# Side-chain changes in a nanobody designed against PurS

The target was PurS, a subunit of phosphoribosylformylglycinamidine synthase from Cyanophyceae.

Target sequence: MPLFNARVQVSLRPSVLDPAGEATRAAAARLGVEGVKRLRIGKAIELDLEAPDRATAQARLKLLSDRLLANPVIEDWSLDLAEAG

Starting nanobody, numbered sequentially and not by an antibody scheme: QVQLVESGGGLVQAGGSLRLSCAASGSTSPPELMGWYRQAPGKQRDFLAVIFTDGGTIYADSVKGRFTISRDNAKNTAYLQMNSLKVEDTAVYYCAAVDEDDEISAYWGQGTQVTVSS

Predicted starting complex, target first:
Amino acid sequence: MPLFNARVQVSLRPSVLDPAGEATRAAAARLGVEGVKRLRIGKAIELDLEAPDRATAQARLKLLSDRLLANPVIEDWSLDLAEAG
Amino acid sequence: QVQLVESGGGLVQAGGSLRLSCAASGSTSPPELMGWYRQAPGKQRDFLAVIFTDGGTIYADSVKGRFTISRDNAKNTAYLQMNSLKVEDTAVYYCAAVDEDDEISAYWGQGTQVTVSS
């Protein structure tokens, strides 16, 4: 059965406040790093799955991303998917 | 509503093994997806593994080869077998479930503490 490597990027939607991003931007300014006008923090999730074909892998990763990896109210996600090997 | 109860957490020495269980109740059918996450102090909640009703699995790269997820659909229970445990595996482990017929993102358990000592 084919093995797939996947990376799911999860980020807050632009309209949602990112307190961790703002705290990091403020900390950078205190360290002397000036000029950072916007800082947003997200998650990159790397995983493997076995599936009979790419369509099945994509459907399973969509379910996982929509329901568990991202909060659909406030976050978007994107997927990079490759057959291994 | 689906309710999840984790068990099997505790104190274990590095190199040891531990098996977590998560029993789902309050649904007439097995959840489409059951899985495990963990959260160490001061860190974000990390994805570990999920298992589908047909036995298909997805693992995070960080635990592949050491952790094995399984499920018993008749008991609506998922298991996480954790081998070769390291101190960095210390965290609260959370069970999650997705019911295909429910529009809610996911159901979460209360968590069970796993502590790995050197």

All structures and effects described here were computed predictions, and none was confirmed by experiment.

## CDR3 and CDR2 against the target's helix and strand

The first step introduced V98->F in the binder's CDR3, and the predicted verdict for binding was impairment. V98 had rested against R67 and L68 of the target's helix, but the phenylalanine variant could not be placed reliably on the target. A rigid ring was probably too bulky for a space that suited valine.

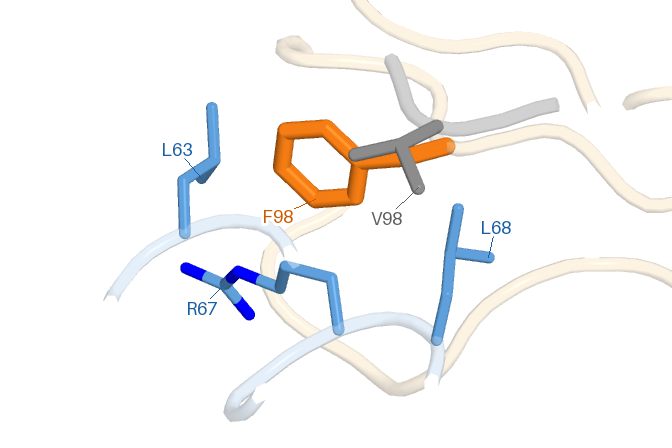
V98->F is shown near target L63, R67 and L68, with the old side chain gray, the new one orange and target residues blue. These views use one predicted model apiece and draw its polar contacts as dashes; some don't hold up in repeat predictions, and the text doesn't count them.

The predicted effect of I58->H, in CDR2, on binding was negative. Binder I58 had bridged L47 and L49 on the target's strand and L64 on its helix. With histidine, no dependable complex emerged, which suggested that a polar ring was a poor partner for these leucines.

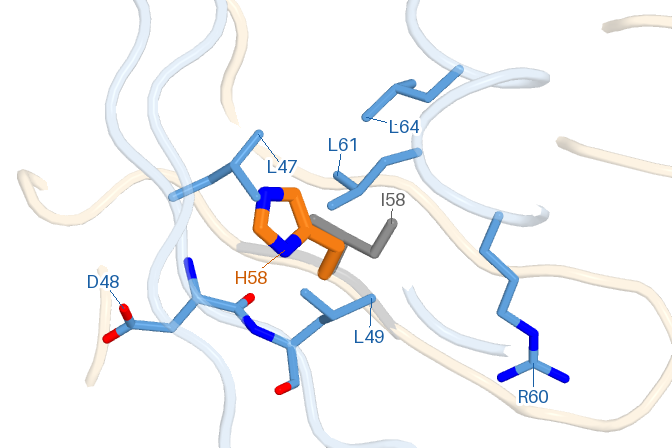
I58->H is overlaid on the earlier pose, near target L47, L49, L61 and L64.

Within CDR2, the Y59->L change left the expected affinity about the same, so it was not kept. The backbone of binder Y59 had formed a hydrogen bond with the backbone of target D48, and leucine preserved it. Such a bond does not involve the side chain, which probably explained the tolerance.

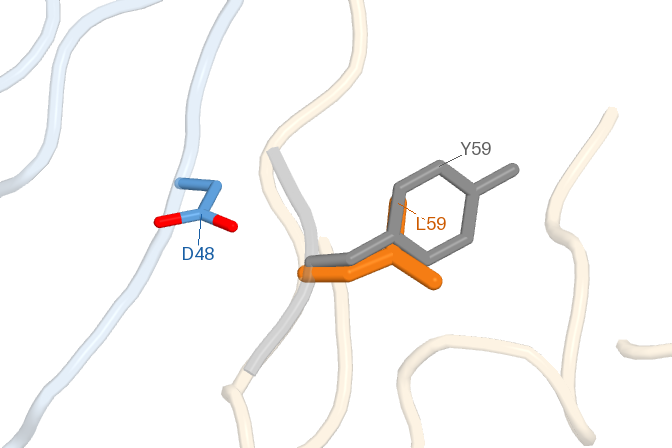
Y59->L is shown beside target D48.

## The loops facing target R60 to L68

When F52->L was introduced in CDR2, modelled binding was impaired. The binder's ring had lain against target R60 and L63, and without it the binder's position became uncertain. Leucine is also hydrophobic, so the loss may have reflected shape: a flat aromatic face can lie along an arginine in a way that a branched chain cannot.

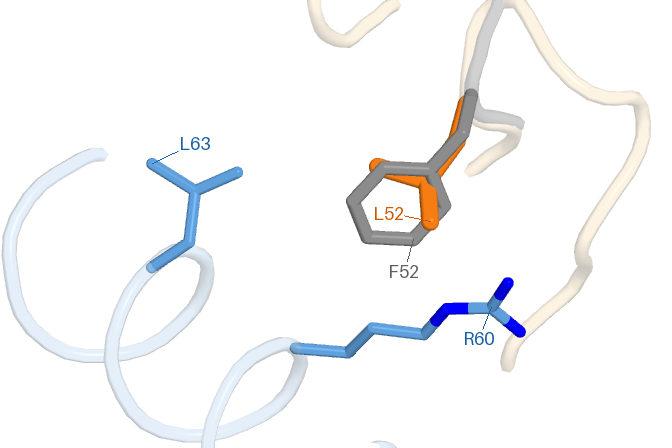
F52->L is shown with target R60 and L63.

The computed effect of D54->W/D99->E on binding was negative. D54 in CDR2 had formed a salt bridge with target R60, while D99 in CDR3 had hydrogen-bonded through its backbone to target R67. The variant gave no trustworthy contacts. Losing the salt bridge was a plausible cause, but this step did not separate the two changes.

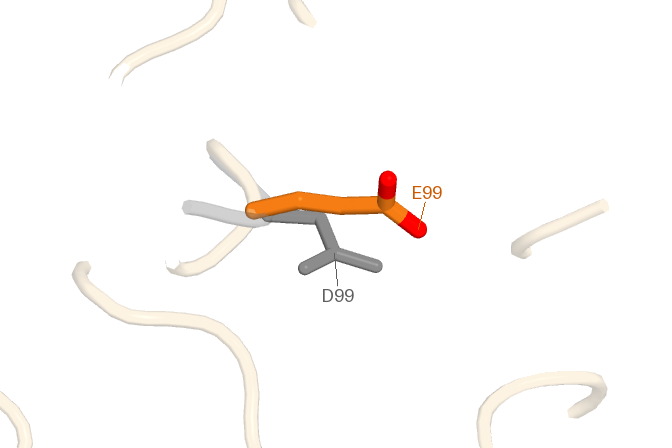
D99->E is overlaid on the earlier pose, with no target residue near enough to draw.

Within the binder, the F52->D change decreased predicted affinity. The ring's contacts with target R60 and L63 gave way to an unresolved interface. Aspartate can pair with arginine in principle, but a short, charged group apparently could not replace a broad nonpolar surface.

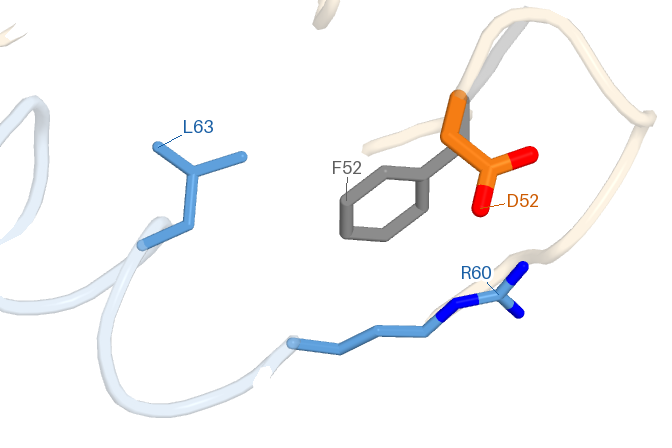
F52->D is superimposed on the earlier pose beside target R60 and L63.

With L33->Q in CDR1, the predicted verdict was weaker binding. Binder L33 had nestled against target L64 and L68, whereas the glutamine variant found no settled position. Glutamine is similar in size, so the likelier problem was a polar amide facing leucine side chains that offer no hydrogen bonds.

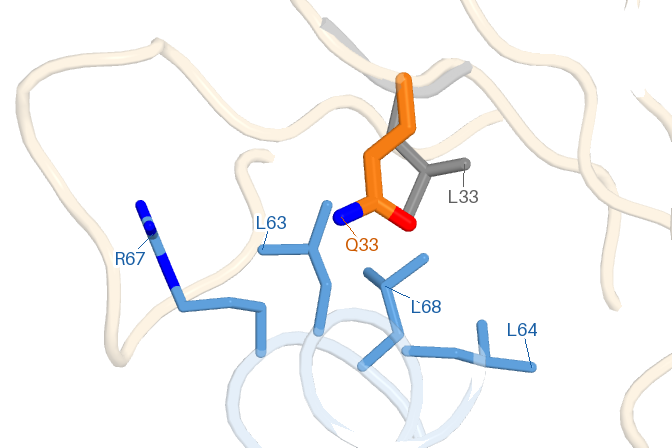
L33->Q is laid onto the earlier pose near target L63, L64, R67 and L68.

The effect of G56->R on modelled binding was negative. G56 in CDR2 had only grazed target R60, and the variant's placement was unreliable. So faint a contact explained little, although arginine could have crowded the loop or repelled the target's arginine.

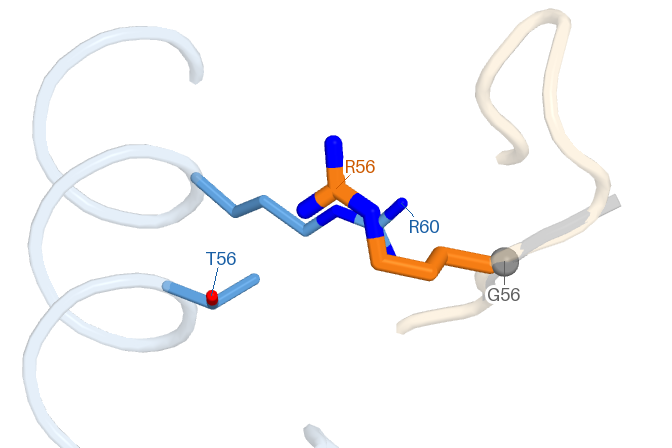
G56->R is overlaid on the earlier pose near target T56 and R60.

In the same loop, the D54->E change lowered the expected affinity. Binder D54 had paired with target R60, yet glutamate, with the same charge, yielded no convincing complex. The extra methylene may have disturbed the geometry of the salt bridge or the loop. The starting sequence remained the best design so far.

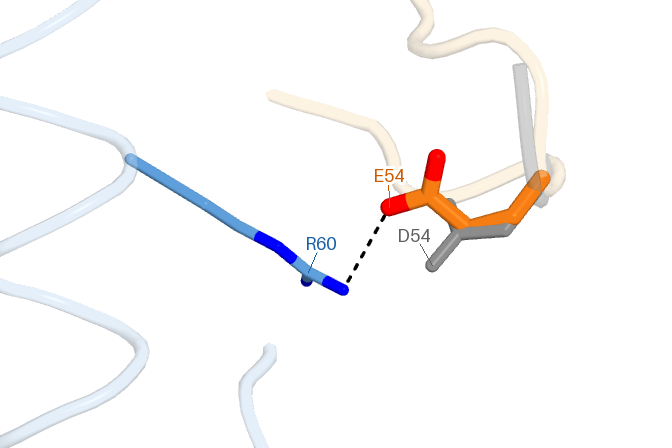
D54->E is shown beside target R60.

When L33->M was introduced, the predicted verdict for binding was a large improvement, and this variant became the best design so far. Binder M33 kept leucine's contacts with target L64 and L68 and also reached target L63. Elsewhere, binder I58 gained contact with target L61.

Methionine is nonpolar like leucine, but longer, unbranched and more flexible, which probably let it spread across the helix's leucines. Glutamine has similar reach and had fared poorly, so the position appeared to reward reach combined with hydrophobic character.

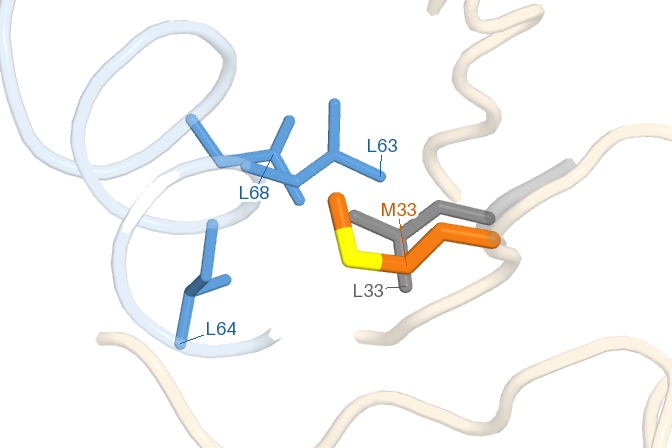
L33->M is shown against target L63, L64 and L68.

## CDR3 and CDR1 near the end of the helix

On the design now carrying M33, the predicted effect of S105->E on binding was negative. S105 in CDR3 had hydrogen-bonded to the backbone of target R67. Glutamate lost that bond and lay against P72 in the target's following loop, while binder A106 gained contact with target L68. A charged glutamate side chain cannot donate a hydrogen bond to a backbone carbonyl, and the new packing apparently did not compensate.

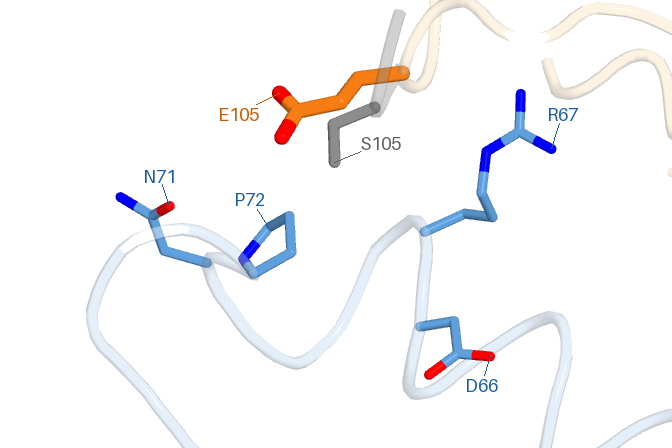
S105->E is shown with target D66, R67, N71 and P72.

Within the binder, the M33->L/S105->E changes greatly decreased computed affinity. M33 had covered target L63, L64 and L68, and S105 had bonded to the target's R67 backbone, but now no clear binding arrangement remained. The glutamate alone had done less harm in the previous step, which reinforced the case for methionine.

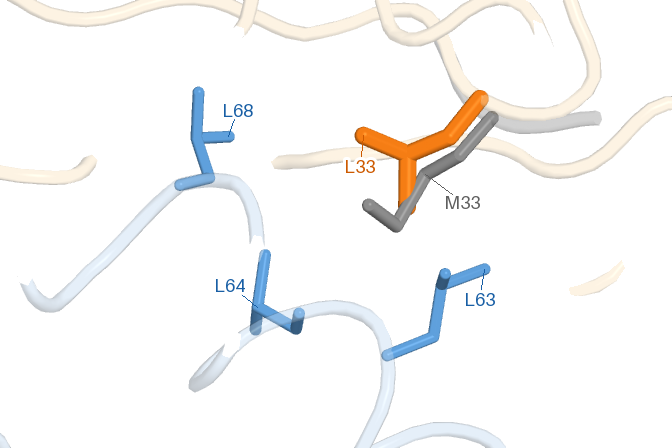
M33->L is shown against target L63, L64 and L68.

## The leucine patch and its rim

With F52->Y/V98->Q, the modelled verdict was severe impairment of binding. In the best design so far, binder F52 leaned on target R60, and binder V98 on target R67 and L68. The variant could not be positioned with confidence. Both changes added polar groups at packing positions, and either could have been responsible.

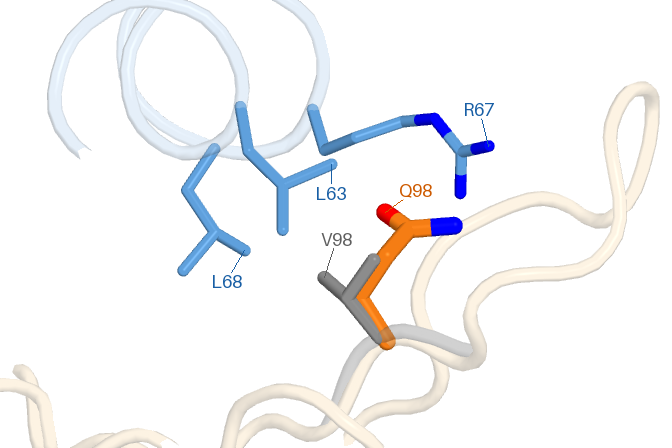
V98->Q is overlaid on the earlier pose near target L63, R67 and L68.

The expected effect of I58->E/E100->W on binding was strongly negative. Binder I58 had sat among target L47, L49, R60, L61 and L64, whereas E100 in CDR3 had merely brushed target R67. The new contacts were indeterminate. Burying a charge among leucines seemed the likelier cost, consistent with the histidine result, though the tryptophan could have contributed.

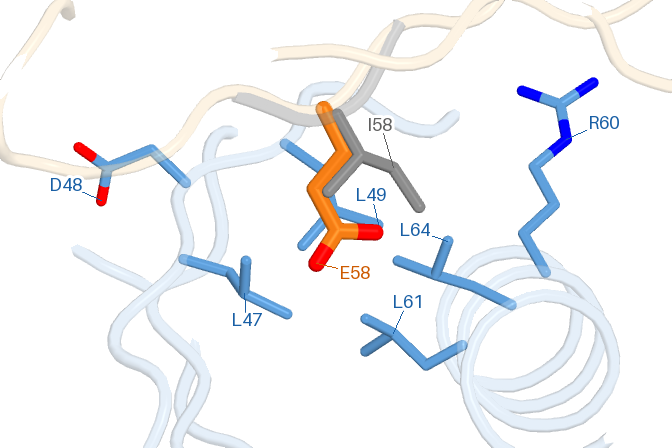
I58->E is laid onto the earlier pose among target L47, L49, R60, L61 and L64.

Within CDR2, the F52->V change sharply reduced predicted affinity. Phenylalanine had rested on target R60, and valine left the complex poorly defined. Leucine, aspartate and valine had now each done worse as single changes, which pointed to a need for the ring's length and flat surface.

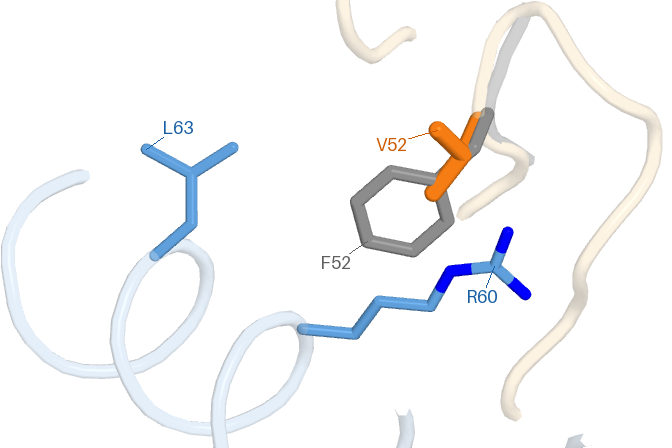
F52->V is superimposed on the earlier pose beside target R60 and L63.

When V50->L/E100->R was introduced, computed binding was greatly impaired. V50 in CDR2 had touched target L64, and binder E100 had been at the fringe of target R67. No reliable arrangement was found for the variant. Leucine may have overfilled a snug space, or the two arginines may have repelled each other.

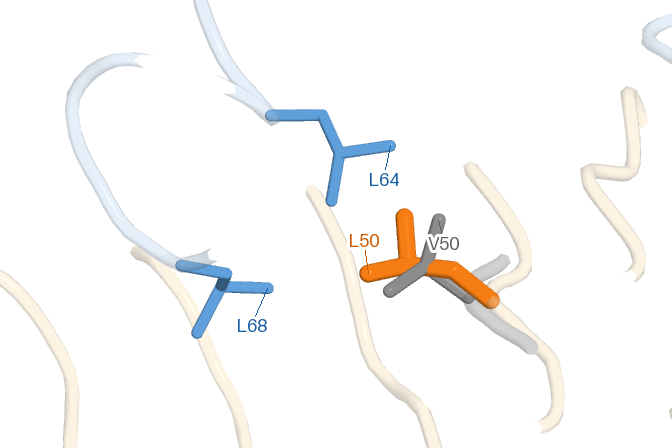
V50->L is shown with target L64 and L68.

The predicted effect of F52->W/I58->V on binding was strongly negative. Binder F52 had lain on target R60 and binder I58 had spanned the target's strand and helix, but the variant's interface was uncertain. One change added bulk and the other removed a methyl group, so either crowding or a gap could have mattered.

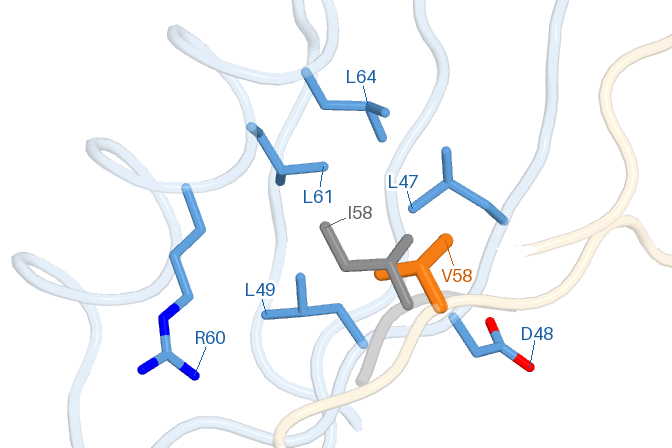
I58->V is shown among target L47, L49, R60, L61 and L64.

In the binder, the G56->K/A96->F changes cut the expected affinity steeply. G56 had scarcely reached target R60, and A96, at the base of CDR3, had only skimmed target L68. With no credible placement for the variant, the contacts offered no direct explanation. Both sites may have lacked room, and lysine brought the same charge as the earlier arginine at position 56.

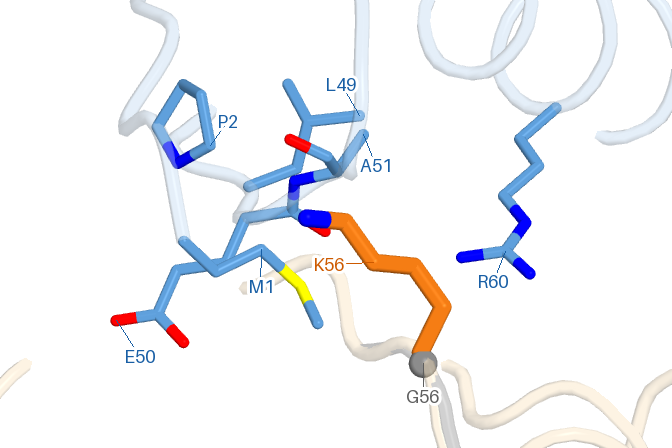
G56->K is overlaid on the earlier pose near target L49, E50, A51 and R60.

## CDR3 around target R67

With D101->N/S105->R added to the M33 design, the predicted verdict for binding was improvement, and both changes were kept. Binder D101 had made only glancing contact with target R67, and N101 had no steady partner. Binder R105 hydrogen-bonded to the backbone of target D66, bonded through its own backbone to target R67, and lay against target R67 and P72. Binder V98 and E100 both gained contact with target L63, while binder I104 lost its backbone hydrogen bond to target R67.

Arginine is a long hydrogen-bond donor, which may suit the carbonyls near a helix's end despite the like charge of target R67. That reading also fitted serine's bond and glutamate's poorer result. However, neither change was tried alone, so the gain belonged to the pair.

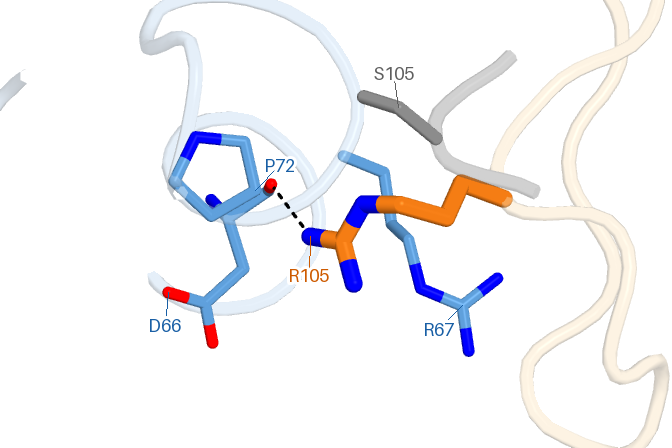
S105->R is shown with target D66, R67 and P72.

## The whole interface

The best design overall carried L33->M/D101->N/S105->R. It was predicted to bind far better than the start, and its interface was modelled with confidence.

Final sequence: QVQLVESGGGLVQAGGSLRLSCAASGSTSPPEMMGWYRQAPGKQRDFLAVIFTDGGTIYADSVKGRFTISRDNAKNTAYLQMNSLKVEDTAVYYCAAVDENDEIRAYWGQGTQVTVSS

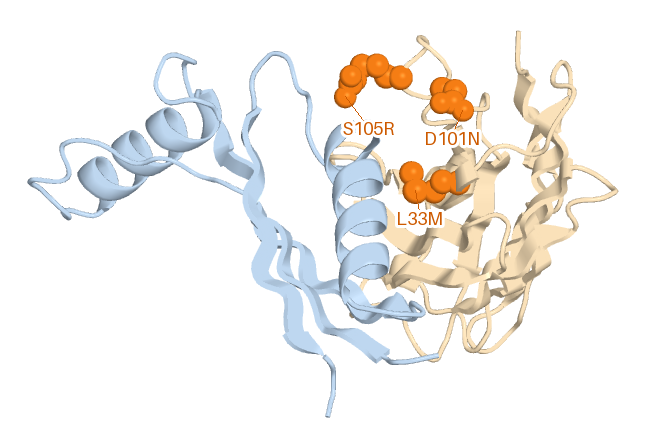
The final complex is shown with the target pale blue, the binder pale orange and side chains that differ from the start as orange spheres.

The predictions favored a closely fitted nonpolar surface over the target's leucines. The clearest gain came from a flexible methionine at binder position 33, spanning target L63, L64 and L68. Around it, the favored binder kept I58 between strand and helix, compact V50 and V98, and small G56 and A96. Its framework aromatics Y37, F47 and W108 completed this surface but were never varied.

At the edges, the predictions favored the binder's phenylalanine at 52 and short, acidic D54 against target R60. Binder T57, Y59 and D61 made backbone bonds with target E50, D48 and E46, respectively, and position 59 tolerated leucine. Binder K64 added a salt bridge to target D48. Near target D66 and R67, a hydrogen-bond donor seemed preferable at binder position 105, with arginine doing best in company with N101.

The changes to avoid, according to these predictions, were polar or charged groups facing the leucine patch, extra bulk at the compact positions, replacement of binder F52, lengthening of binder D54, and glutamate at binder position 105.